Side-chain changes in a minibinder designed against TerB

The starting design was a helical minibinder of 85 residues, modelled against the tellurite resistance protein TerB from Synechococcus sp. RSCCF101. Its second helix lay against a largely helical patch of the target, with further contacts from the first helix and a loop. All structures and outcomes described here were computed, and none was measured experimentally.

Target sequence: MDSLTAFAAIALTAVSWDGVLSQAGSRALRHELDYREPFASMKDGEMVALMDELLERMRRLGVHELMVEAAQALSPEQRRTAYAVAAEIMRSDGPLVEEERCMLGTLATTLSMEPGDAQRISSVMDVLHGSVVDCAMTV

Starting binder sequence: SRRKELLKIFAKKYNKAEEEIEGIDESDAEAIEEVLAKLESLMFYFQMFFDDDDDDDEEVEEEAEELWDDLVKLAFAVYVLAKRQ

Backbone model:
């Protein structure tokens, strides 16, 4: 697969790793893809066709094998970008739970990322999603 | 419009899935699961493309709502059939 398809595969994995396609996850995926070319200029029908292919491939291979295939098509810089996007998508419906942390750890290993890179990215994502209200919030 | 064209794509996918389930052997768990997966993917696309803030005309909104309702009903029926396996 090419790097474009591989990146989209990693982002889709973040939405669908537990077998549930949530509304928050689907919107987060669309937002992340729309943020960059060539996805931003891709027609909706082309995007649907890409998602059809990736979902079919995921069902046939399983999530982990799809990640392995995608990783092989990404440069080290592209792997860091894909990891960051996955990390943000997994926070789309709230703070990370333990299973999501485990999944991101598996992804980092599959992408052959240096542990320091994955940790720095995760720390930035936690900061990005930090609360802007106090625990005893006044309405 | 862009939303009308997308709705035609979704309707075609829905009609194909409906035809597949009509011809299905109720003991063929793998075939039933495959149709269920296609319906779940289509619900995912609906959420991905239609629930954003959108100024499409009222006729398109009504057609989308009708197709969504049909999709949810069919997906539930197929889900029940899949759980019987």
């Amino acid at each position: 697969m090419d790097s474009l398809t591989a990146f989209a595969a990693i982002a889709l994995t973040a939405v669908s790793w537990d077998g549930v396609l949530s509304q928050a996850g689907s919107r987060a995926l669309r937002h992340e893809l729309d943020y960059r070319e060539p996805f931003a200029s891709m027609k909706d029908g082309e995007m649907v066709a890409l998602m059809d292919e990736l979902l079919e491939r995921m069902r046939r291979l399983g999530v982990h094998e799809l990640m392995v295939e995608a990783a092989q098509a990404l440069s080290p810089e592209q792997r860091r970008t894909a990891y960051a996007v996955a990390a943000e998508i997994m926070r789309s419906d709230g703070p990370l739970v333990e299973e999501e942390r485990c999944m991101l750890g598996t992804l980092a290993t599959t992408l052959s990322m240096e542990p320091g890179d994955a940790q720095r990215i995760s720390s930035v994502m936690d900061v990005l999603h930090g609360s802007v209200v106090d625990c005893a919030m006044t309405v | 419009s862009r939303r009308k064209e997308l709705l035609k794509i979704f309707a075609k996918k829905y009609n194909k899935a409906e035809e597949e389930i009509e011809g299905i052997d109720e003991s063929d768990a793998e075939a039933i699961e495959e149709v269920l997966a296609k319906l779940e993917s289509l619900m995912f696309y609906f959420q991905m493309f239609f629930d954003d803030d959108d100024d499409d005309d009222e006729e398109v909104e009504e057609e989308a709502e009708e197709l969504w309702d049909d999709l949810v009903k069919l997906a539930f029926a197929v889900y029940v059939l899949a759980k019987r396996q």

On the second helix, binder F44, Y45, M48 and F49 rested on mostly nonpolar target side chains. Around them, binder R2, K13 and D51 formed salt bridges with target D44, D52 and R27, respectively. Each variant was made from the running best, initially this design, and compared with it. Mutations always refer to the binder.

The first variant carried L6->N, replacing a first-helix leucine that lay against target D44. It scored far below the starting design, and no reliable binding pose emerged. Asparagine is polar and a poor helix former, so it may have weakened both the contact and the helix supporting it.

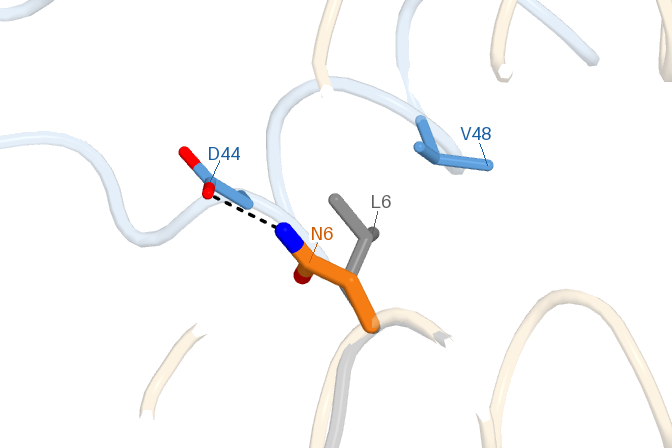
L6->N beside target D44 and V48, with the old side chain in gray, the new one in orange and target residues in blue. Each close-up shows one of several predicted models, with close polar atoms joined by dashes; the text goes by what most predictions agree on, which may be fewer bonds.

E33->D shortened a second-helix glutamate that had no lasting contact with the target. Predicted binding was essentially unchanged. The aspartate kept the charge and likewise stayed clear of the interface.

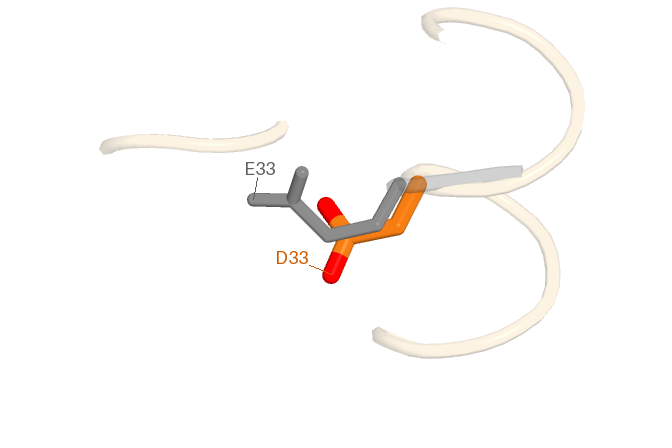
E33->D, with no target residue near enough to draw.

A37->D, F44->H, Y45->V and D51->I were introduced together. Binder A37 had touched target R59, and binder D51 had paired with target R27. Binder F44 had covered target L12, V15, L21, S26 and L29, while binder Y45 lay on target V48, M51, D52 and L55 and hydrogen-bonded to D52. The variant scored below the running best and could not be placed with confidence. Lost aromatic packing was a plausible cause, although the mutations could not be separated.

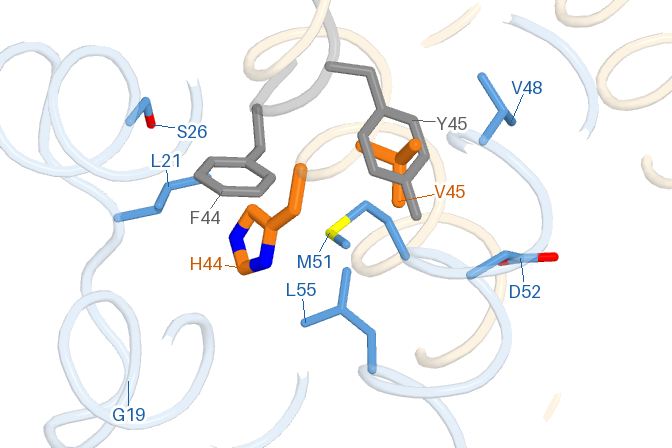
Y45->V and F44->H among target residues including L21, S26, V48, M51, D52 and L55.

Another variant combined E26->P in a loop with L36->Y and F49->L in the second helix. Only binder F49 had made regular contacts, with target R30, D44, M47 and V48. Predicted binding was weaker, and the pose was uncertain. The proline or the bulky tyrosine might have disturbed the binder's fold, but no single mutation could be blamed.

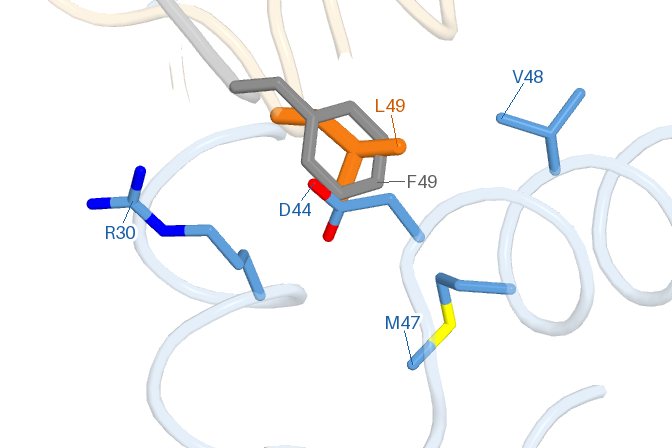
F49->L beside target R30, D44, M47 and V48.

E40->K reversed the charge of a second-helix residue that only grazed target L21. The variant scored level with the running best. Lysine grazed the same leucine, suggesting that charge mattered little here.

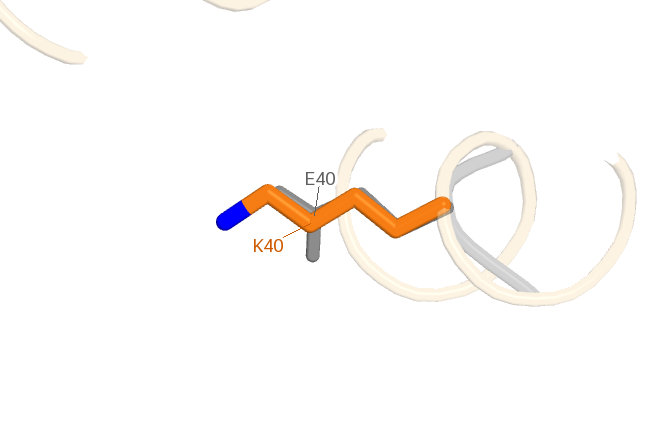
E40->K, with no target residue in drawing range.

Q47->M replaced a glutamine near the end of the second helix that rested on target Q23. The modelled interface neither improved nor deteriorated. Methionine reached target S22 as well as Q23, while binder F44 lost touch with target V15.

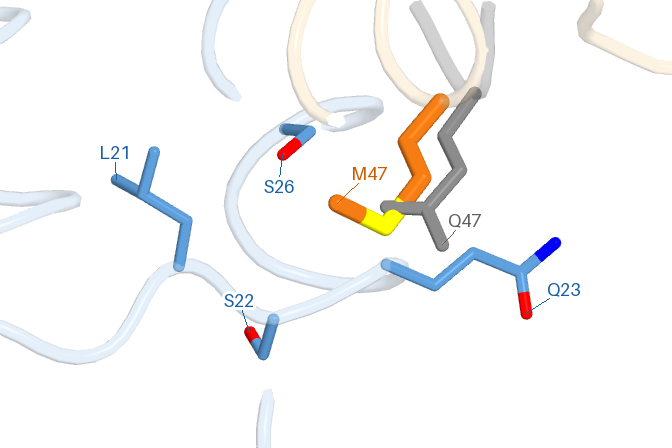
Q47->M beside target L21, S22, Q23 and S26.

E34->D, A37->H, F44->Q and Y45->H altered one residue without target contacts, the alanine against target R59, and the two aromatics on the nonpolar patch. Predicted binding was far weaker, with no dependable pose. Smaller, more polar side chains at binder positions 44 and 45 probably suited the target's leucines and methionine poorly, though neither was tested alone here.

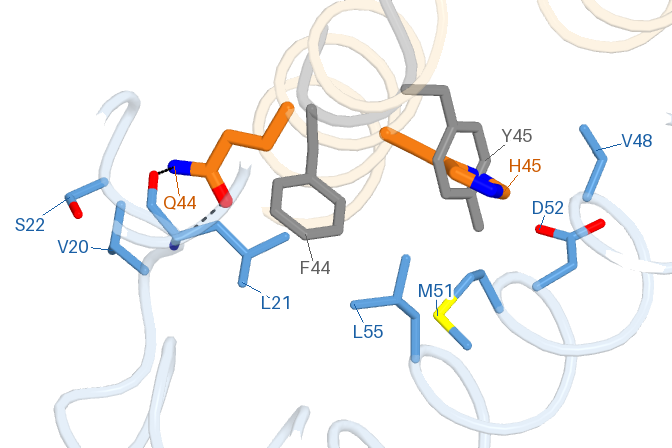
Y45->H and F44->Q with target V20, L21, S22, V48, M51, D52 and L55.

S41->N enlarged a second-helix serine that just brushed target L55. It made no appreciable difference to predicted binding. Asparagine sat more fully against that leucine, but a polar amide presumably gained little from doing so.

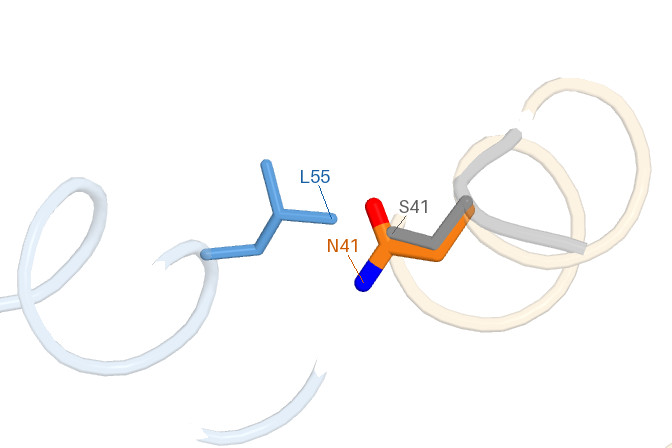
S41->N next to target L55.

K13->F, Y45->R and Q47->L replaced both binder partners of target D52, along with the glutamine on target Q23. The variant scored far below the running best and had no convincing pose. Phenylalanine could not keep the salt bridge, and arginine, despite complementing the aspartate, may have been a poor substitute for a ring on the surrounding nonpolar surface.

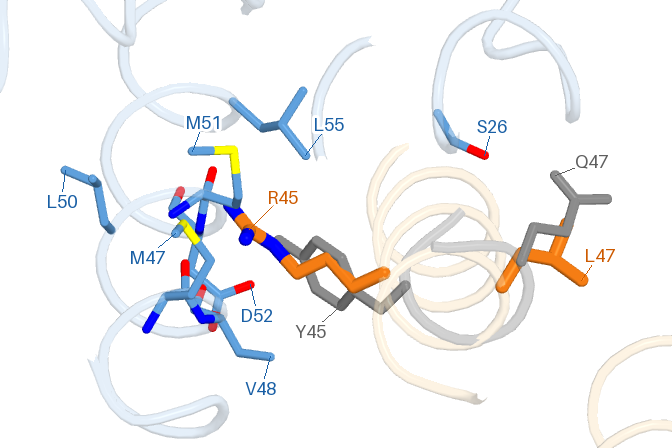
Y45->R and Q47->L laid onto the earlier design's pose, near target residues including S26, V48, M51, D52 and L55.

Q47->W put a large aromatic in place of the glutamine on target Q23. This mutation was predicted to boost binding, and the variant became the running best. Tryptophan spread across target S22, Q23 and S26. Binder F44 gained target M51 and L55 while losing V15, and binder A37 eased away from target R59. The broad, rigid indole probably covered this polar edge better than glutamine or methionine had, and may have helped to reseat the phenylalanine.

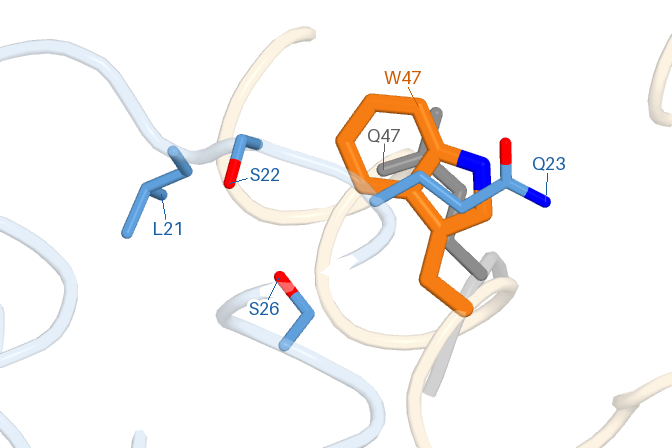
Q47->W beside target L21, S22, Q23 and S26.

D53->E lengthened a loop aspartate with no persistent target contact. The variant scored on a par with the running best. Glutamate also made no contact, although binder R2 now lay near the like charge of target R30.

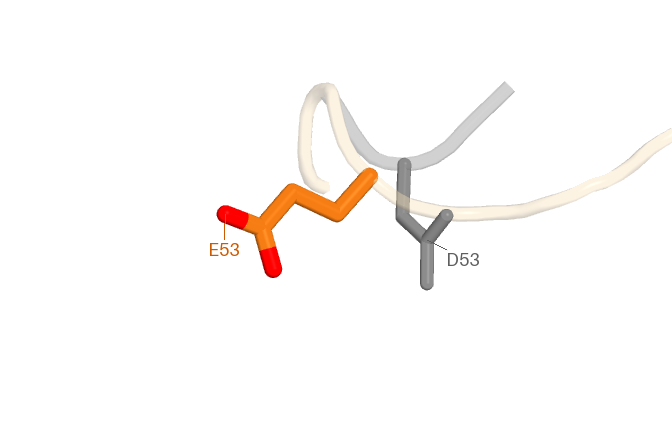
D53->E, with no target residue close enough to show.

E66->Q removed a charge from the third helix, at a position away from the target. Predicted binding held steady, consistent with the glutamine also remaining outside the interface.

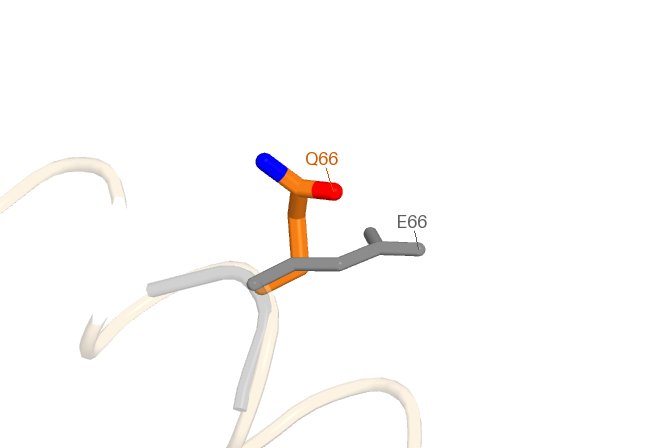
E66->Q, with no target residue nearby to draw.

Y45->K, F49->L and F50->I removed three aromatics: the tyrosine bonded to target D52, the phenylalanine over target M47 and V48, and a loop residue that skimmed target R27. Predicted binding fell sharply, and no pose could be trusted. Every replacement of binder Y45 had now accompanied a loss, which suggested that its ring and hydrogen bonding mattered, although other mutations were always present.

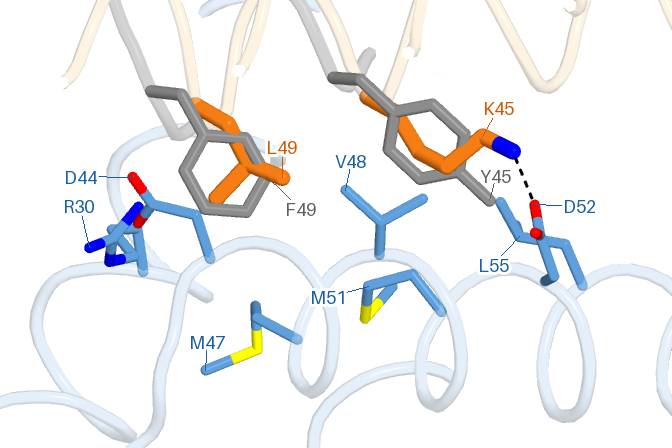
Y45->K and F49->L with target R30, D44, M47, V48, M51, D52 and L55.

S41->N, F49->L, D53->E and W68->Y were then combined. Binder S41 had lightly touched target L21 and L55, binder F49 had lain on target R30, D44, M47 and V48, and the other two had no regular contacts. The modelled interface improved, and all four mutations were carried forward. Binder N41 rested on target L55, binder L49 kept only target M47, and binder E53 and Y68 stayed off the target. The contacts did not explain the gain. S41->N and D53->E had each been neutral alone, and the other two were never isolated, but leucine was evidently acceptable at binder position 49.

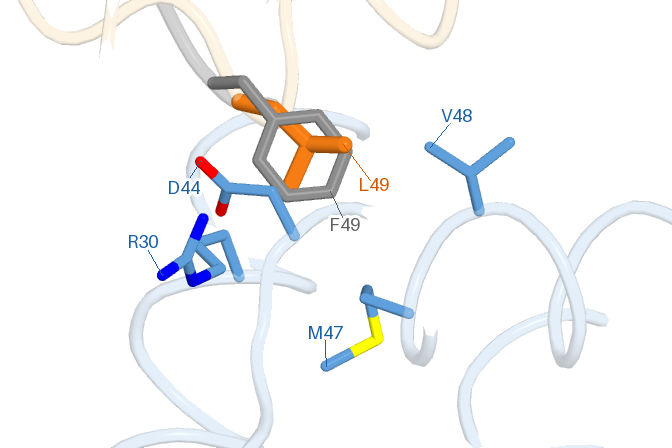
F49->L near target R30, D44, M47 and V48.

I9->L changed a first-helix residue in marginal contact with target G45 and V48. The variant scored about the same as the running best. Leucine settled against target V48 while binder W47 lost target S26, changes that may have offset each other.

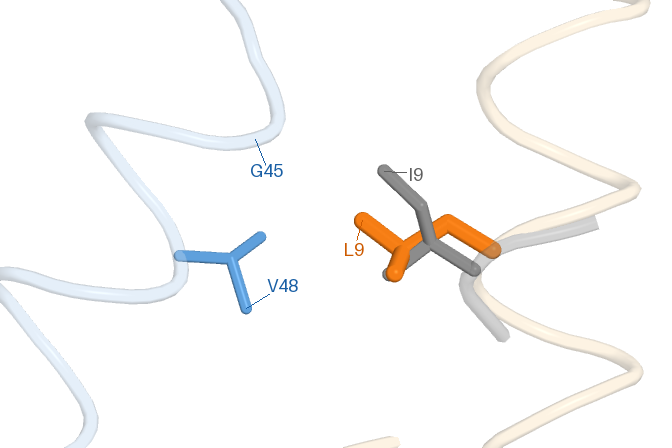
I9->L beside target G45 and V48.

F44->K placed a charge where phenylalanine had packed against target L12, L21, S26, L29, M51 and L55. The modelled interface deteriorated severely. Lysine kept only target L21 and L55, and the pose shifted. Binder I9 and K13 picked up contacts around target V48, but binder Y45 lost its hydrogen bond to the backbone of target D52, and binder W47 left target S22. This isolated mutation suggested that the hydrophobic pocket needed a ring to fill it and accommodated a charge poorly.

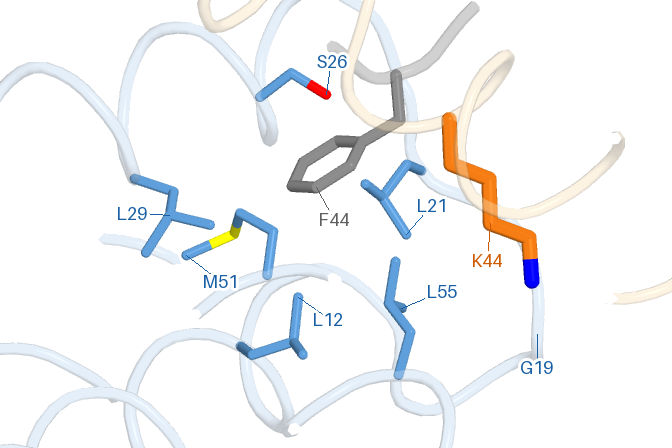
F44->K among target L12, G19, L21, S26, L29, M51 and L55.

R2->Q, A37->L, F44->Y and L49->Y altered the arginine paired with target D44, the alanine just reaching target R59, the pocket phenylalanine and the leucine on target M47. Together they were predicted to diminish binding greatly. Binder Q2 still touched target D44 but formed no salt bridge. Binder Y44 held only target L21 and L55, binder Y49 lay on target R30, and binder M48 lost target L29 and M47. New contacts from binder L37, E40 and N41 to target R59 did not compensate. The pocket may have had no place for a hydroxyl, though the other mutations could also have contributed.

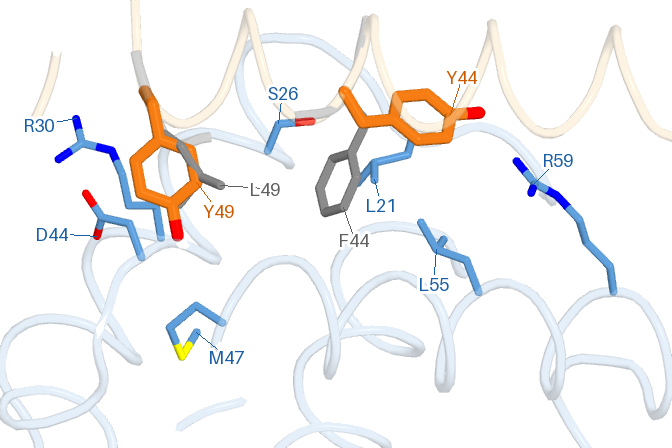
F44->Y and L49->Y with target L21, S26, R30, D44, M47, L55 and R59.

E33->W, A37->D, F44->L and W47->I replaced two residues on the fringe of target R59, the pocket phenylalanine, and the tryptophan spanning target L21, S22, Q23 and S26. The variant scored far below the running best. Binder D37 formed a salt bridge with target R59, and binder W33 found no partner. Binder L44 touched only target L21 and S26, and binder I47 only target Q23 and S26. The smaller aliphatic side chains probably covered too little surface, so hydrophobicity alone seemed insufficient.

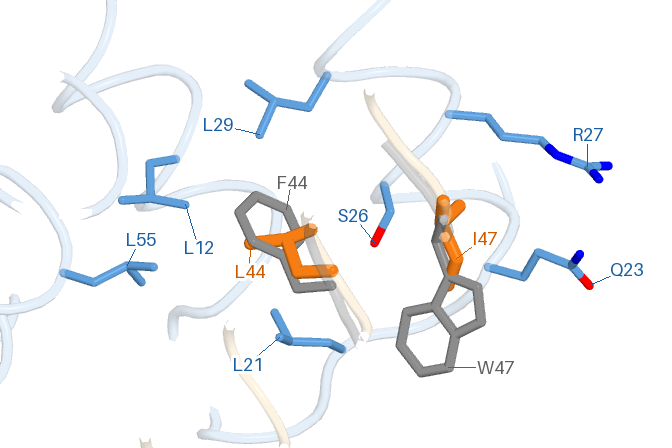
F44->L and W47->I with target L12, L21, Q23, S26, R27, L29 and L55.

K16->E in the first helix was combined with Y79->Q and K83->Q in the third, all at positions without lasting target contacts. Predicted binding was stronger, and the variant became the running best. The new residues also stayed off the target, while binder K13 gained packing on target V48. An indirect effect on the binder's helices or charge distribution was possible, but the contacts offered no clear explanation.

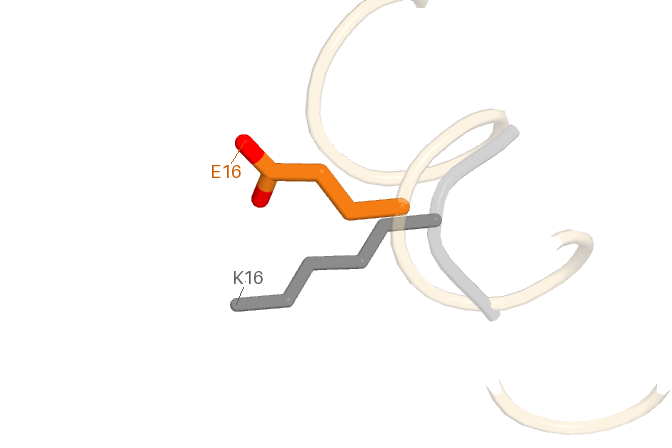
K16->E, with no target residue close enough to draw.

This last variant was the best overall, scoring far above the starting design with a confidently predicted interface. It carried K16->E, S41->N, Q47->W, F49->L, D53->E, W68->Y, Y79->Q and K83->Q.

Final binder sequence: SRRKELLKIFAKKYNEAEEEIEGIDESDAEAIEEVLAKLENLMFYFWMLFDDEDDDDEEVEEEAEELYDDLVKLAFAVQVLAQRQ

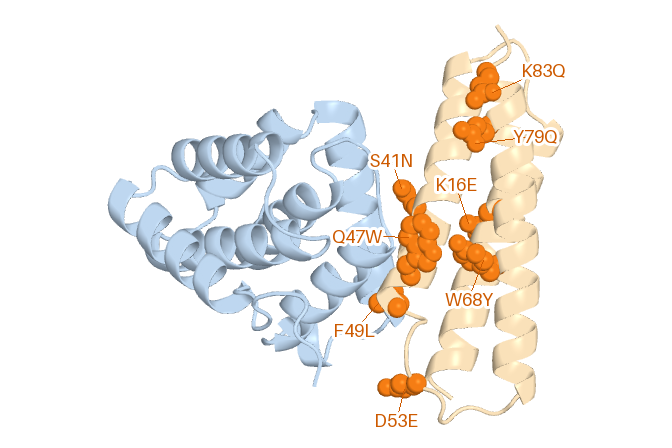
The final complex, with the target in pale blue, the binder in pale orange and side chains that differ from the start as orange spheres.

Overall, the predictions favored a helix presenting large, uncharged side chains to TerB. At binder position 44 they favored phenylalanine, filling the pocket around target L12, L21, M51 and L55. At position 45 they favored tyrosine, which both packed and hydrogen-bonded to target D52, and at position 47 tryptophan, over target S22 and Q23. Binder M48, never varied, and a nonpolar residue at position 49, where leucine sufficed, covered target M47. Binder L6 supported the edge of the site, and the salt bridges from binder R2, K13 and D51 to target D44, D52 and, in the final model, R30 were retained, though their value was never tested singly. The clearest changes to avoid were a charge at binder position 44 and asparagine at position 6. Every other replacement of binder F44 or Y45 also accompanied weaker predicted binding, and added contacts with target R59 did not make up for lost packing at the centre.